Fitting a nanobody to the helices of an EscE family co-chaperone

How does a binder grip a helical surface where oily side chains lie among charged and polar ones? Covering nonpolar groups is usually favorable, but every polar group taken out of water needs a new partner. That is the problem posed by our target, an EscE/YscE/SsaE family type III secretion system needle protein co-chaperone from Endozoicomonadaceae.

The target sequence is: MGKINNQTSQEEIKISELEERLIHDQSSDFRDHLMSQLFDQLIKLKNLRNKGMSPEEYNRIESLILAVSAAGETVSKAWDKHHKKSLQPSI

The binder, a 118-residue nanobody, starts as: QVQLQESGGGLVQAGGSLRLSCAASGYTVSTLIMGWYRQAPGKEREFVAAINNYGQTYYADSVKGRFTISRDNAKNTVYLQMNSLKPEDTAVYYCAATDFYDPSTEYWGQGTQVTVSS

Backbone model:
């Protein structure tokens, strides 16, 4: 979260509006919408890669691709936490 | 290791239709994004269409409304229905796959030629 706190309570909310939407998303429509947006961004990022870019530019795009993937994992896990029955995987 | 095998390419007249298939083997595709790229002679490979494990699709602007990607998970196969074909669609079409959660690893087919004559 941000390092600067201007003493506004809104910047310290424990549940973001995004997470609040996921909590109430019983139909998974909101999760699927977010995942669709992340899927679109992943494809766009992959398509930006080309053989003429510098290694630094290529690595920056690869880092963004990994960040999009991690965001999707976070969204999926947050949705599962509130909408799947008590899952008790043996591992 | 995912192995991808394309089929369905060929020669077709402008305005015609063609359906490409890509069968995946050697790995379950439950989290794979699968799609199609194409490469015309002298050009860089370009994106065509993709579909994820939820059935959500994404298309290049140049093919929207003419091409449809679909998926049959029981057969581990992805299809590209190409309608209203134009000579500029002539290319080698490659099936590609990646795991959304391991996106640095990409799998590629060997390609199938699509030639659209005027």

Every structure and effect on binding here is a computed estimate, plausible but not measured. Residues are numbered sequentially along each chain, not by an antibody scheme.

In the starting model, the binder's Ile33 in CDR1 and Ala50, Asn52 and Tyr58 in CDR2 gather around target Phe39. In CDR3, Phe100 and Pro103 lie against largely nonpolar parts of the target's helices, while Glu106 forms salt bridges with target Lys46 and Arg49. Each trial mutates the best binder so far, called the template, and is compared with it.

Suppose we introduce Ile51→Phe/Thr57→Val/Tyr58→Asp/Glu106→Tyr. Is binding predicted to drop? Yes, steeply, and no reliable complex emerges. In the template, Ile51 and Thr57 only graze the target, whereas Tyr58 rests on its Phe39, Asp40, Ile43 and Lys44. Aspartate would bring a like charge near target Asp40, and tyrosine at 106 cannot form salt bridges. Either could hurt, but this trial cannot separate the four mutations.

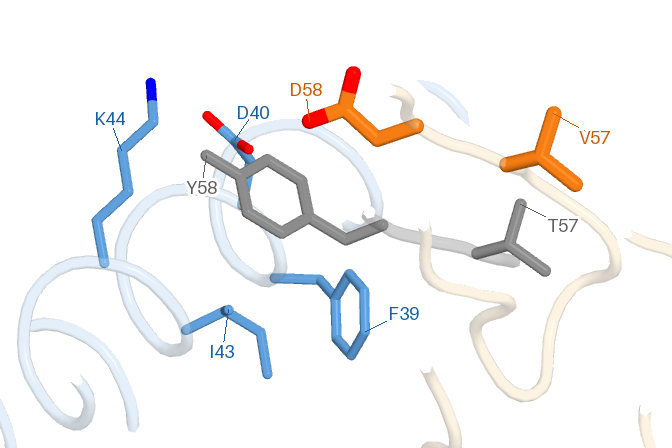
Tyr58→Asp and Thr57→Val near target Phe39, Asp40, Ile43 and Lys44, with old side chains gray, new ones orange and target residues blue. Only one of the repeated predictions is pictured each time, with dashes for its possible hydrogen bonds; the text goes by what most predictions agree on, which may be fewer bonds.

With Phe100→Tyr alone, is binding tightened or loosened? Greatly loosened, the prediction suggests, leaving the binder without a dependable placement. The phenylalanine ring sits in a pocket formed by target Met35, Leu38, Leu42, Val68, Ser69 and Gly72. Tyrosine adds just a hydroxyl, so a reasonable inference is that this mostly oily pocket offers it no suitable partner.

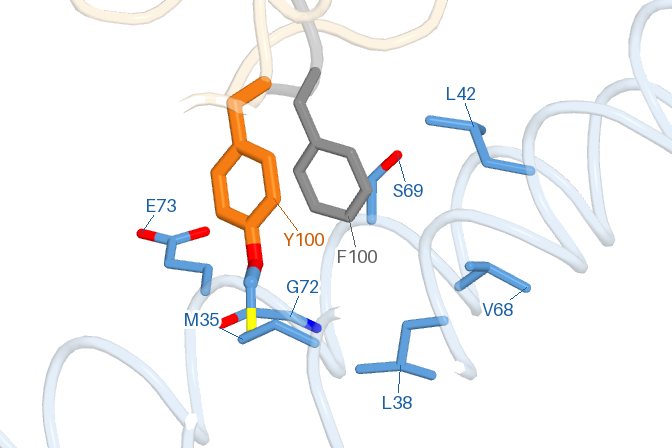
Phe100→Tyr among target Met35, Leu38, Leu42, Val68 and Ser69.

How does predicted affinity respond to Thr57→Ile/Phe100→Tyr/Pro103→Val/Glu106→Pro? It falls sharply, and the binding arrangement is uncertain. The tyrosine at 100 could account for that by itself. The trial also removes the salt bridges of Glu106 and replaces the proline lying on target Ile65, Leu66 and Ser69, at costs we cannot single out.

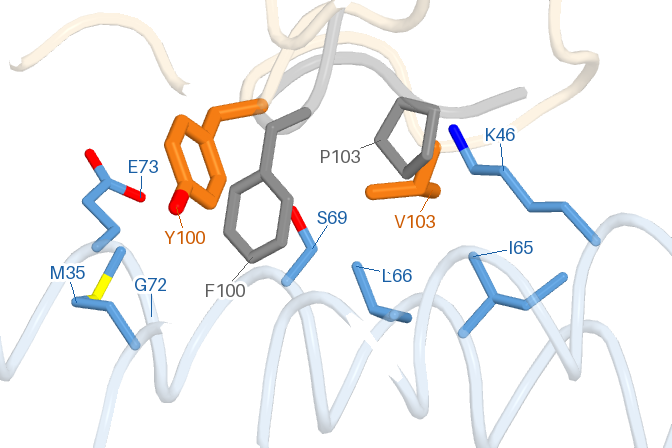
Phe100→Tyr and Pro103→Val with target Met35, Lys46, Ile65, Leu66 and Ser69.

If we make Thr98→Pro, is binding expected to weaken? Yes, severely, with no trustworthy model of the complex. Thr98 lies near the start of CDR3, against target Lys46. Proline restricts the backbone and removes its amide hydrogen, so it may distort the loop that follows.

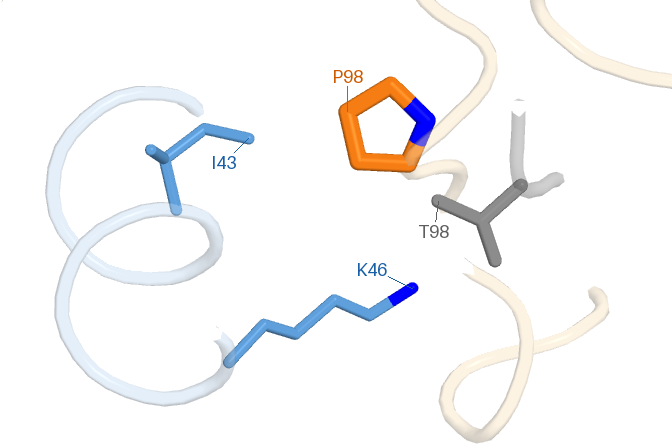
Thr98→Pro beside target Ile43 and Lys46.

Does Ser104→Met in CDR3 tighten or loosen the grip? It tightens it, according to the prediction. Serine hydrogen-bonds to target Glu62, whereas methionine lies against that residue and reaches target Ile65 and Leu66 as well. Covering this nonpolar patch with a flexible, oily side chain probably outweighs the lost bond. Elsewhere, binder Gln56 gains a hydrogen bond to target Ser36, and binder Glu106 settles against target Lys46. This variant becomes the template.

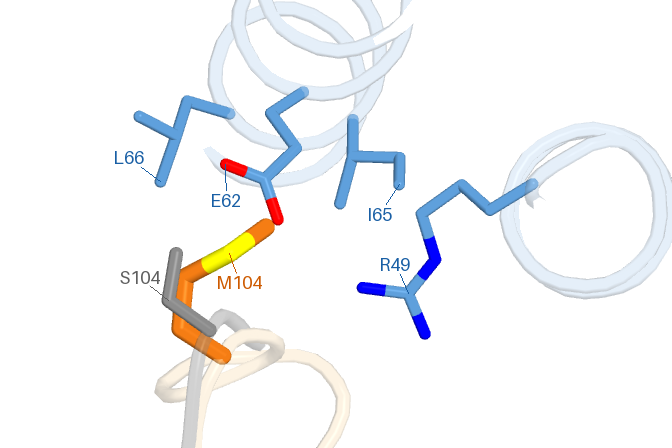
Ser104→Met with target Arg49, Glu62, Ile65 and Leu66.

What does Pro103→Ile do to predicted affinity? It lowers it greatly. Isoleucine touches target Leu42, Ile65 and Ser69, as proline does in this template, but the backbone hydrogen bond to target Lys46 disappears. The binder also loses the contact of Phe100 with target Val68 and the hydrogen bond from framework Tyr37 to target Asn47. Proline's ring may hold CDR3 in a shape that a merely greasy residue cannot maintain.

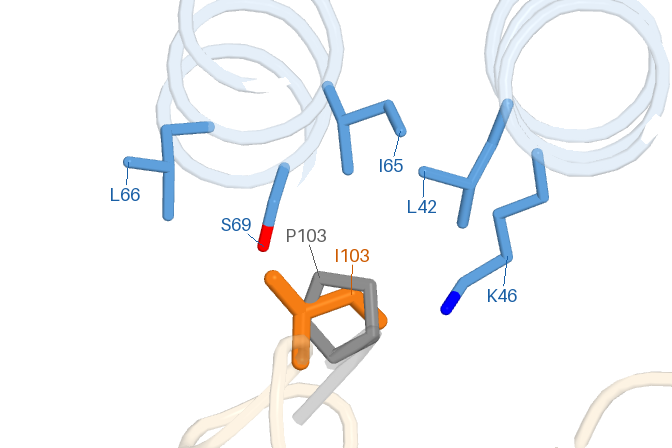
Pro103→Ile against target Leu42, Lys46, Ile65, Leu66 and Ser69.

Assume Thr98→Asp is introduced. Is binding predicted to drop? Yes, it is. Aspartate keeps the contact with target Lys46 and even adds a salt bridge, but binder Glu106 no longer lies snugly against that lysine, and binder Pro103 loses touch with target Leu42. The new charge pair may not repay the cost of shedding water and unsettling its neighbors.

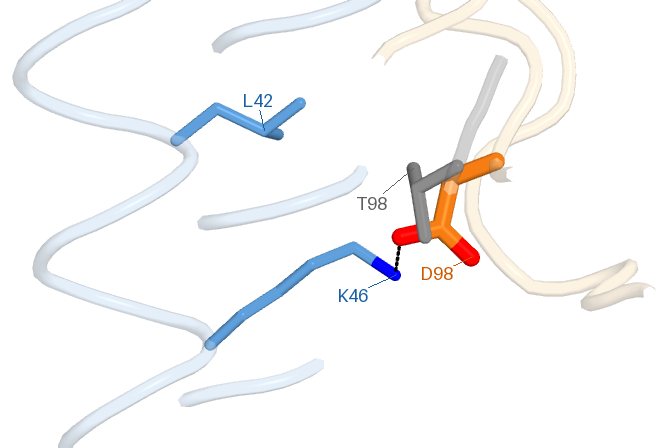
Thr98→Asp beside target Leu42 and Lys46.

With Ala50→Val/Tyr54→Asn/Tyr58→Arg/Pro103→Val, is the hold tighter or looser? Looser, as modelled. Val50 makes fuller contact with target Phe39 and Ile43, and Val103 preserves the backbone bond to target Lys46. However, Asn54 in CDR2 gives up the tyrosine's contacts with target Asp32, Met35 and Phe39, Arg58 leaves target Asp40, and Met104 slips off target Ile65. The losses seem to outweigh the gains, though no single mutation can be blamed.

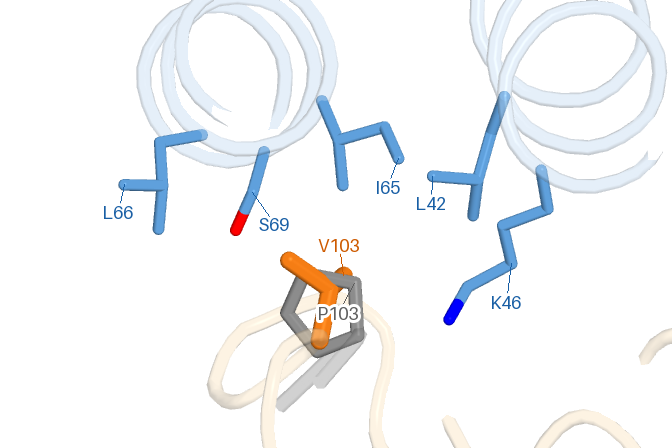
Pro103→Val with target Leu42, Lys46, Ile65, Leu66 and Ser69.

How does computed affinity change with Ile33→Ser? It falls a long way. In the template, this CDR1 isoleucine spans target Phe39 and Ile43, while serine reaches only the former. A small polar side chain is presumably a poor cover for these two hydrophobic residues.

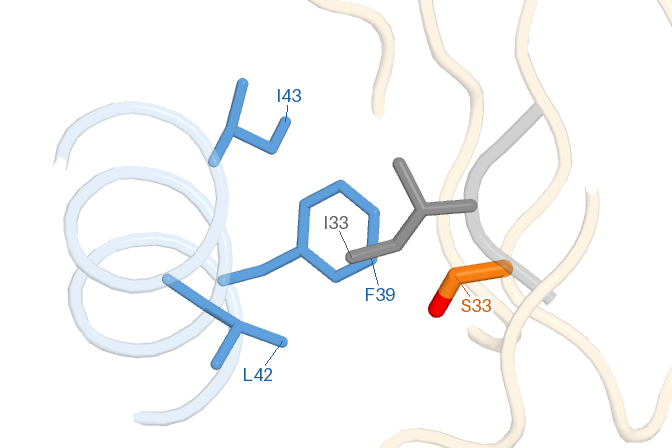
Ile33→Ser facing target Phe39, Leu42 and Ile43.

Take Ala50→Val/Tyr58→Thr/Phe100→Leu/Tyr101→Ile. Is binding expected to decline? Yes, by a wide margin. Val50 again meets target Phe39 and Ile43, and Thr58 hydrogen-bonds to target Asp40. But Leu100 retains only target Ser69 from the whole pocket, and Ile101 keeps target Glu73 while losing Gly72. An underfilled pocket is a likely contributor, although the trial does not isolate it.

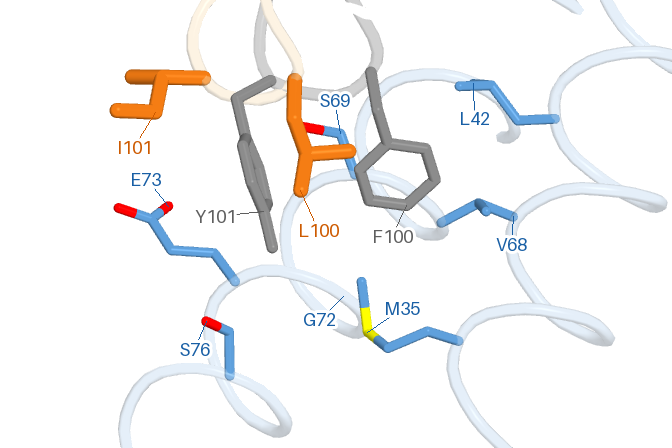
Phe100→Leu and Tyr101→Ile with target Met35, Leu42, Ser69, Gly72 and Glu73.

Does Tyr54→Phe/Tyr58→Lys/Phe100→Leu/Pro103→Val strengthen or weaken binding? It weakens it, by the prediction. Phe54 lies on target Arg31 and Met35, Lys58 on target Phe39 and Asp40, and Val103 loses the proline's contact with target Leu42. The most conspicuous change is again at Leu100, which only brushes target Ser69. Even with other mutations clouding the result, leucine looks unable to replace the broad ring.

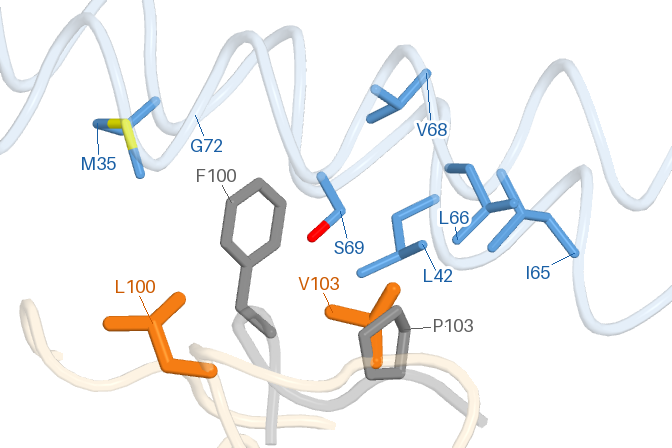
Phe100→Leu and Pro103→Val with target Met35, Leu42, Ile65, Val68 and Ser69.

What becomes of predicted affinity with Ile33→Asn? It drops heavily. Like serine, asparagine keeps target Phe39 and loses Ile43, and the hydrogen bonds from binder Tyr37 and Gln56 to target Asn47 and Ser36 go too. Since asparagine is nearer to isoleucine in size, the two trials together suggest that nonpolar character matters here.

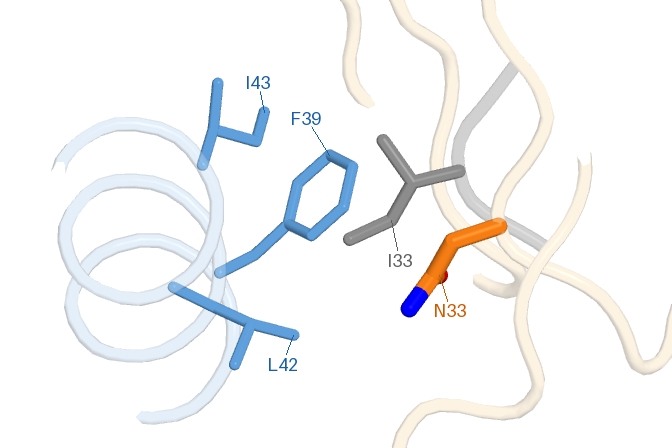
Ile33→Asn facing target Phe39, Leu42 and Ile43.

Suppose the mutations are Gln56→His/Phe100→Val/Met104→Trp/Glu106→Lys. Is binding predicted to suffer? Yes, greatly, and the complex is too uncertain for new contacts to be read. Valine removes the ring from the pocket, while lysine puts a positive charge where glutamate pairs with target Lys46 and Arg49. Both are plausible causes, and histidine or the bulky tryptophan could add to the damage.

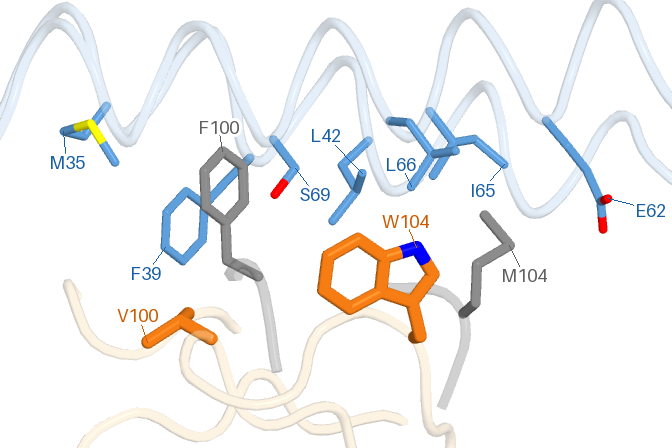
Phe100→Val and Met104→Trp overlaid on the template's pose, with target Met35, Phe39, Leu42, Glu62, Ile65 and Leu66.

With Thr31→Asp/Tyr58→Val, is binding tightened or loosened? Tightened, the computation suggests. In the template, Tyr58 touches target Asp40 and Ile43; valine instead meets Phe39 and Asp40. Binder Ala50 also closes on target Phe39, and binder Gln56 now bonds to the backbone of target Asp32 and Ser36, although Tyr37 loses its bond to target Asn47. A compact nonpolar residue may let CDR2 sit better on the helix. Asp31 in CDR1 makes no lasting contact, but its contribution cannot be excluded. Both mutations enter the template.

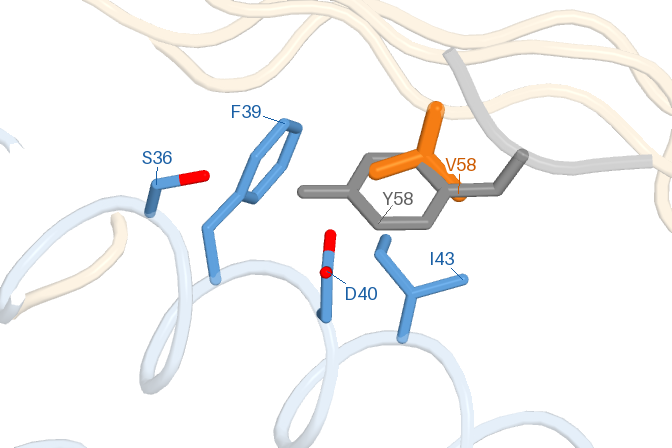
Tyr58→Val beside target Ser36, Phe39, Asp40 and Ile43.

How does predicted affinity move with Thr28→Pro/Asp31→Lys/Phe100→Trp/Tyr101→Lys? It rises. Trp100 keeps most of the pocket contacts and the backbone bond to target Ser69, losing target Val68 but adding Phe39 and Glu73. Lys101 lies against target Glu73 as the tyrosine does, and binder Val58 gains target Ile43. Positions 28 and 31 have no persistent contact before or after. The broader ring is an appealing explanation, though untested alone, and it suggests that size was not tyrosine's problem at 100. All four mutations are carried forward.

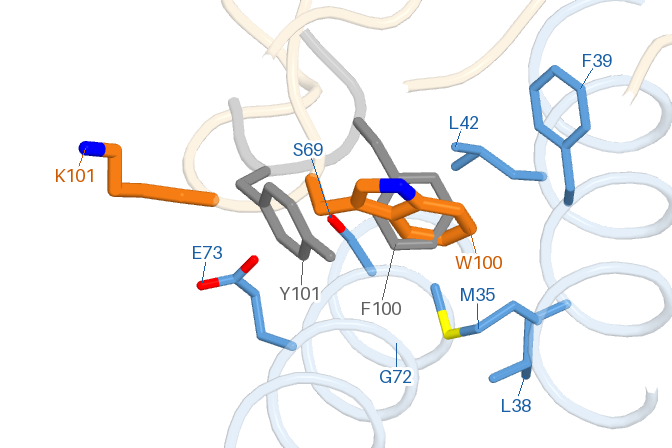
Phe100→Trp and Tyr101→Lys with target Met35, Leu38, Phe39, Leu42, Ser69 and Glu73.

If Asn52→Trp/Gln56→Arg is introduced, is binding expected to fall? Yes, it is expected to fall. Trp52 adds target Met35 to the existing contact with Phe39, but Arg56 finds no stable partner, forfeiting glutamine's hydrogen bonds to the target backbone. Binder Val58 also loses target Asp40 and Ile43, and binder Tyr54 its bond to target Ser76. Two larger side chains may disturb the seating of CDR2.

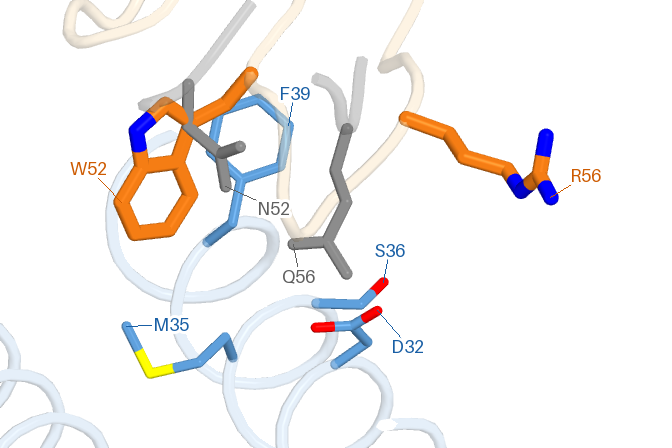
Gln56→Arg and Asn52→Trp near target Asp32, Met35, Ser36 and Phe39.

Does Lys101→Ile tighten or loosen binding? Seemingly neither, as predicted affinity stays about level. Both side chains rest against target Glu73, so the lysine's positive charge appears dispensable despite its acidic neighbor. The template keeps Lys101.

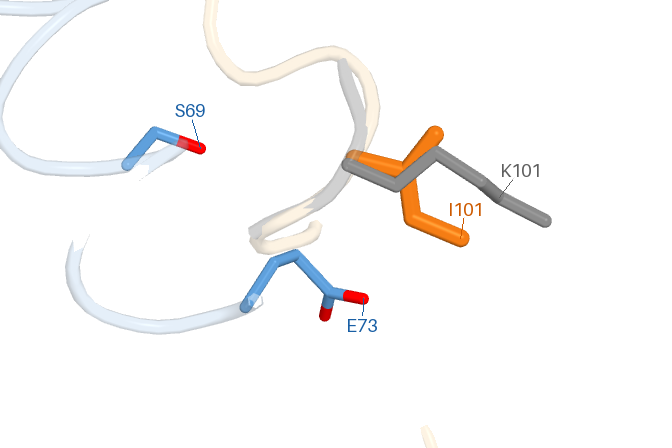
Lys101→Ile beside target Ser69 and Glu73.

What change in computed affinity follows Ile33→Trp/Ala50→Leu/Tyr54→Gln/Val58→Met? A large fall, with no convincing placement of the binder. Positions 33, 50 and 58 all touch target Phe39, so enlarging them together may overcrowd it. The trial also replaces Tyr54, which lies on target Arg31 and Met35 and hydrogen-bonds to Ser76, so the cause remains open.

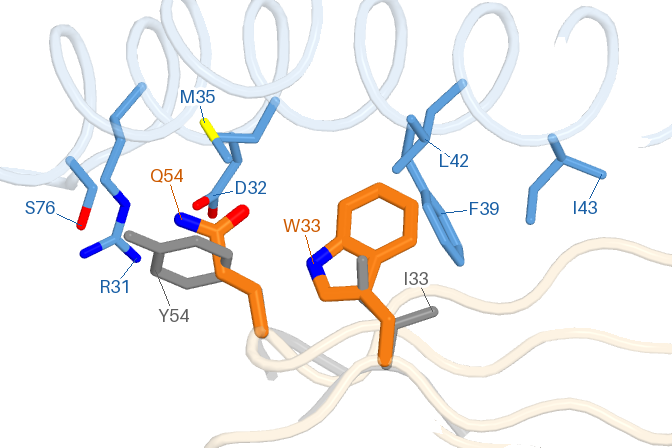
Tyr54→Gln and Ile33→Trp overlaid on the template's pose, with target Arg31, Met35, Phe39, Ile43 and Ser76.

Assume Gln56→Tyr is made on its own. Is binding predicted to drop? Yes, sharply. Tyrosine still touches target Ser36, but loses target Met35 and the hydrogen bonds to the backbone of Asp32 and Ser36. Binder Trp100 also parts from target Glu73. Glutamine's slim, flexible amide probably reaches backbone groups that a rigid ring cannot.

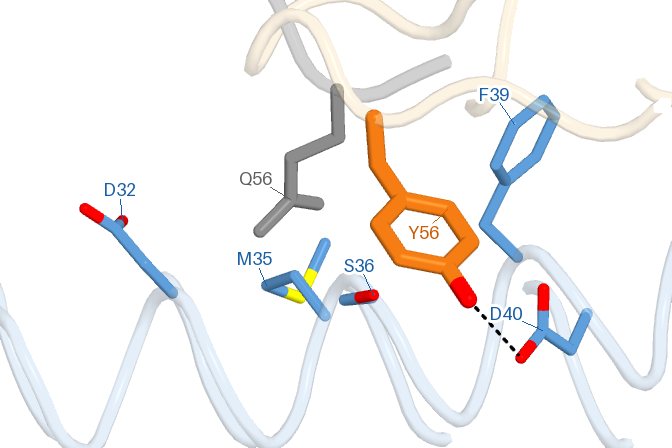
Gln56→Tyr near target Asp32, Met35, Ser36, Phe39 and Asp40.

The best design overall is therefore the template carrying Thr28→Pro/Thr31→Lys/Tyr58→Val/Phe100→Trp/Tyr101→Lys/Ser104→Met. It is predicted to bind far better than the starting nanobody, and its interface is modelled with confidence.

Its sequence is: QVQLQESGGGLVQAGGSLRLSCAASGYPVSKLIMGWYRQAPGKEREFVAAINNYGQTVYADSVKGRFTISRDNAKNTVYLQMNSLKPEDTAVYYCAATDWKDPMTEYWGQGTQVTVSS

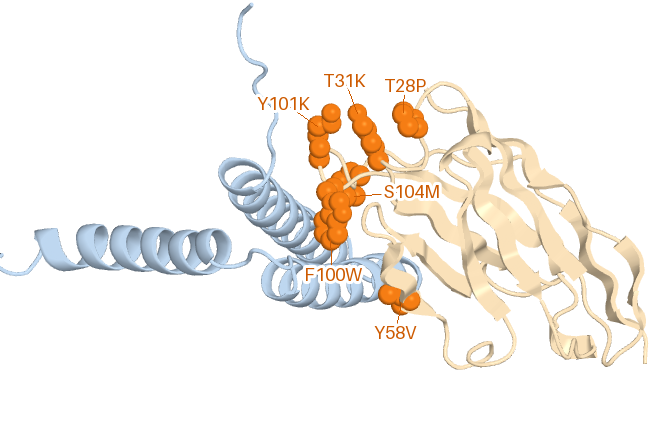
The whole final complex, with the target pale blue, the binder pale orange and side chains that differ from the start shown as orange spheres.

What, then, does this target want from a binder? In CDR3, the predictions favor a large aromatic ring at 100, tryptophan or phenylalanine, in the pocket lined by target Met35, Leu38 and Leu42. They favor proline at 103 and methionine at 104 over target Ile65 and Leu66, and threonine at 98. Glu106 pairs with target Lys46 and Arg49 and seems worth keeping, although it is never mutated alone. Position 101 accepts either lysine or isoleucine.

Around target Phe39 and Ile43, the predictions favor modest nonpolar side chains: isoleucine at 33 and, on less direct evidence, alanine at 50 and valine at 58. Beside them, binder Gln56 bonds to the target backbone and Tyr54 to target Ser76.

The predictions argue against polar residues at 33, tyrosine at 56 or 100, proline or aspartate at 98, and isoleucine at 103. Combined mutations also cast doubt on smaller aliphatic residues at 100, a positive charge at 106 and added bulk all around target Phe39. Overall, they favor covering the target's oily patches while preserving the loop shapes and polar bonds that surround them.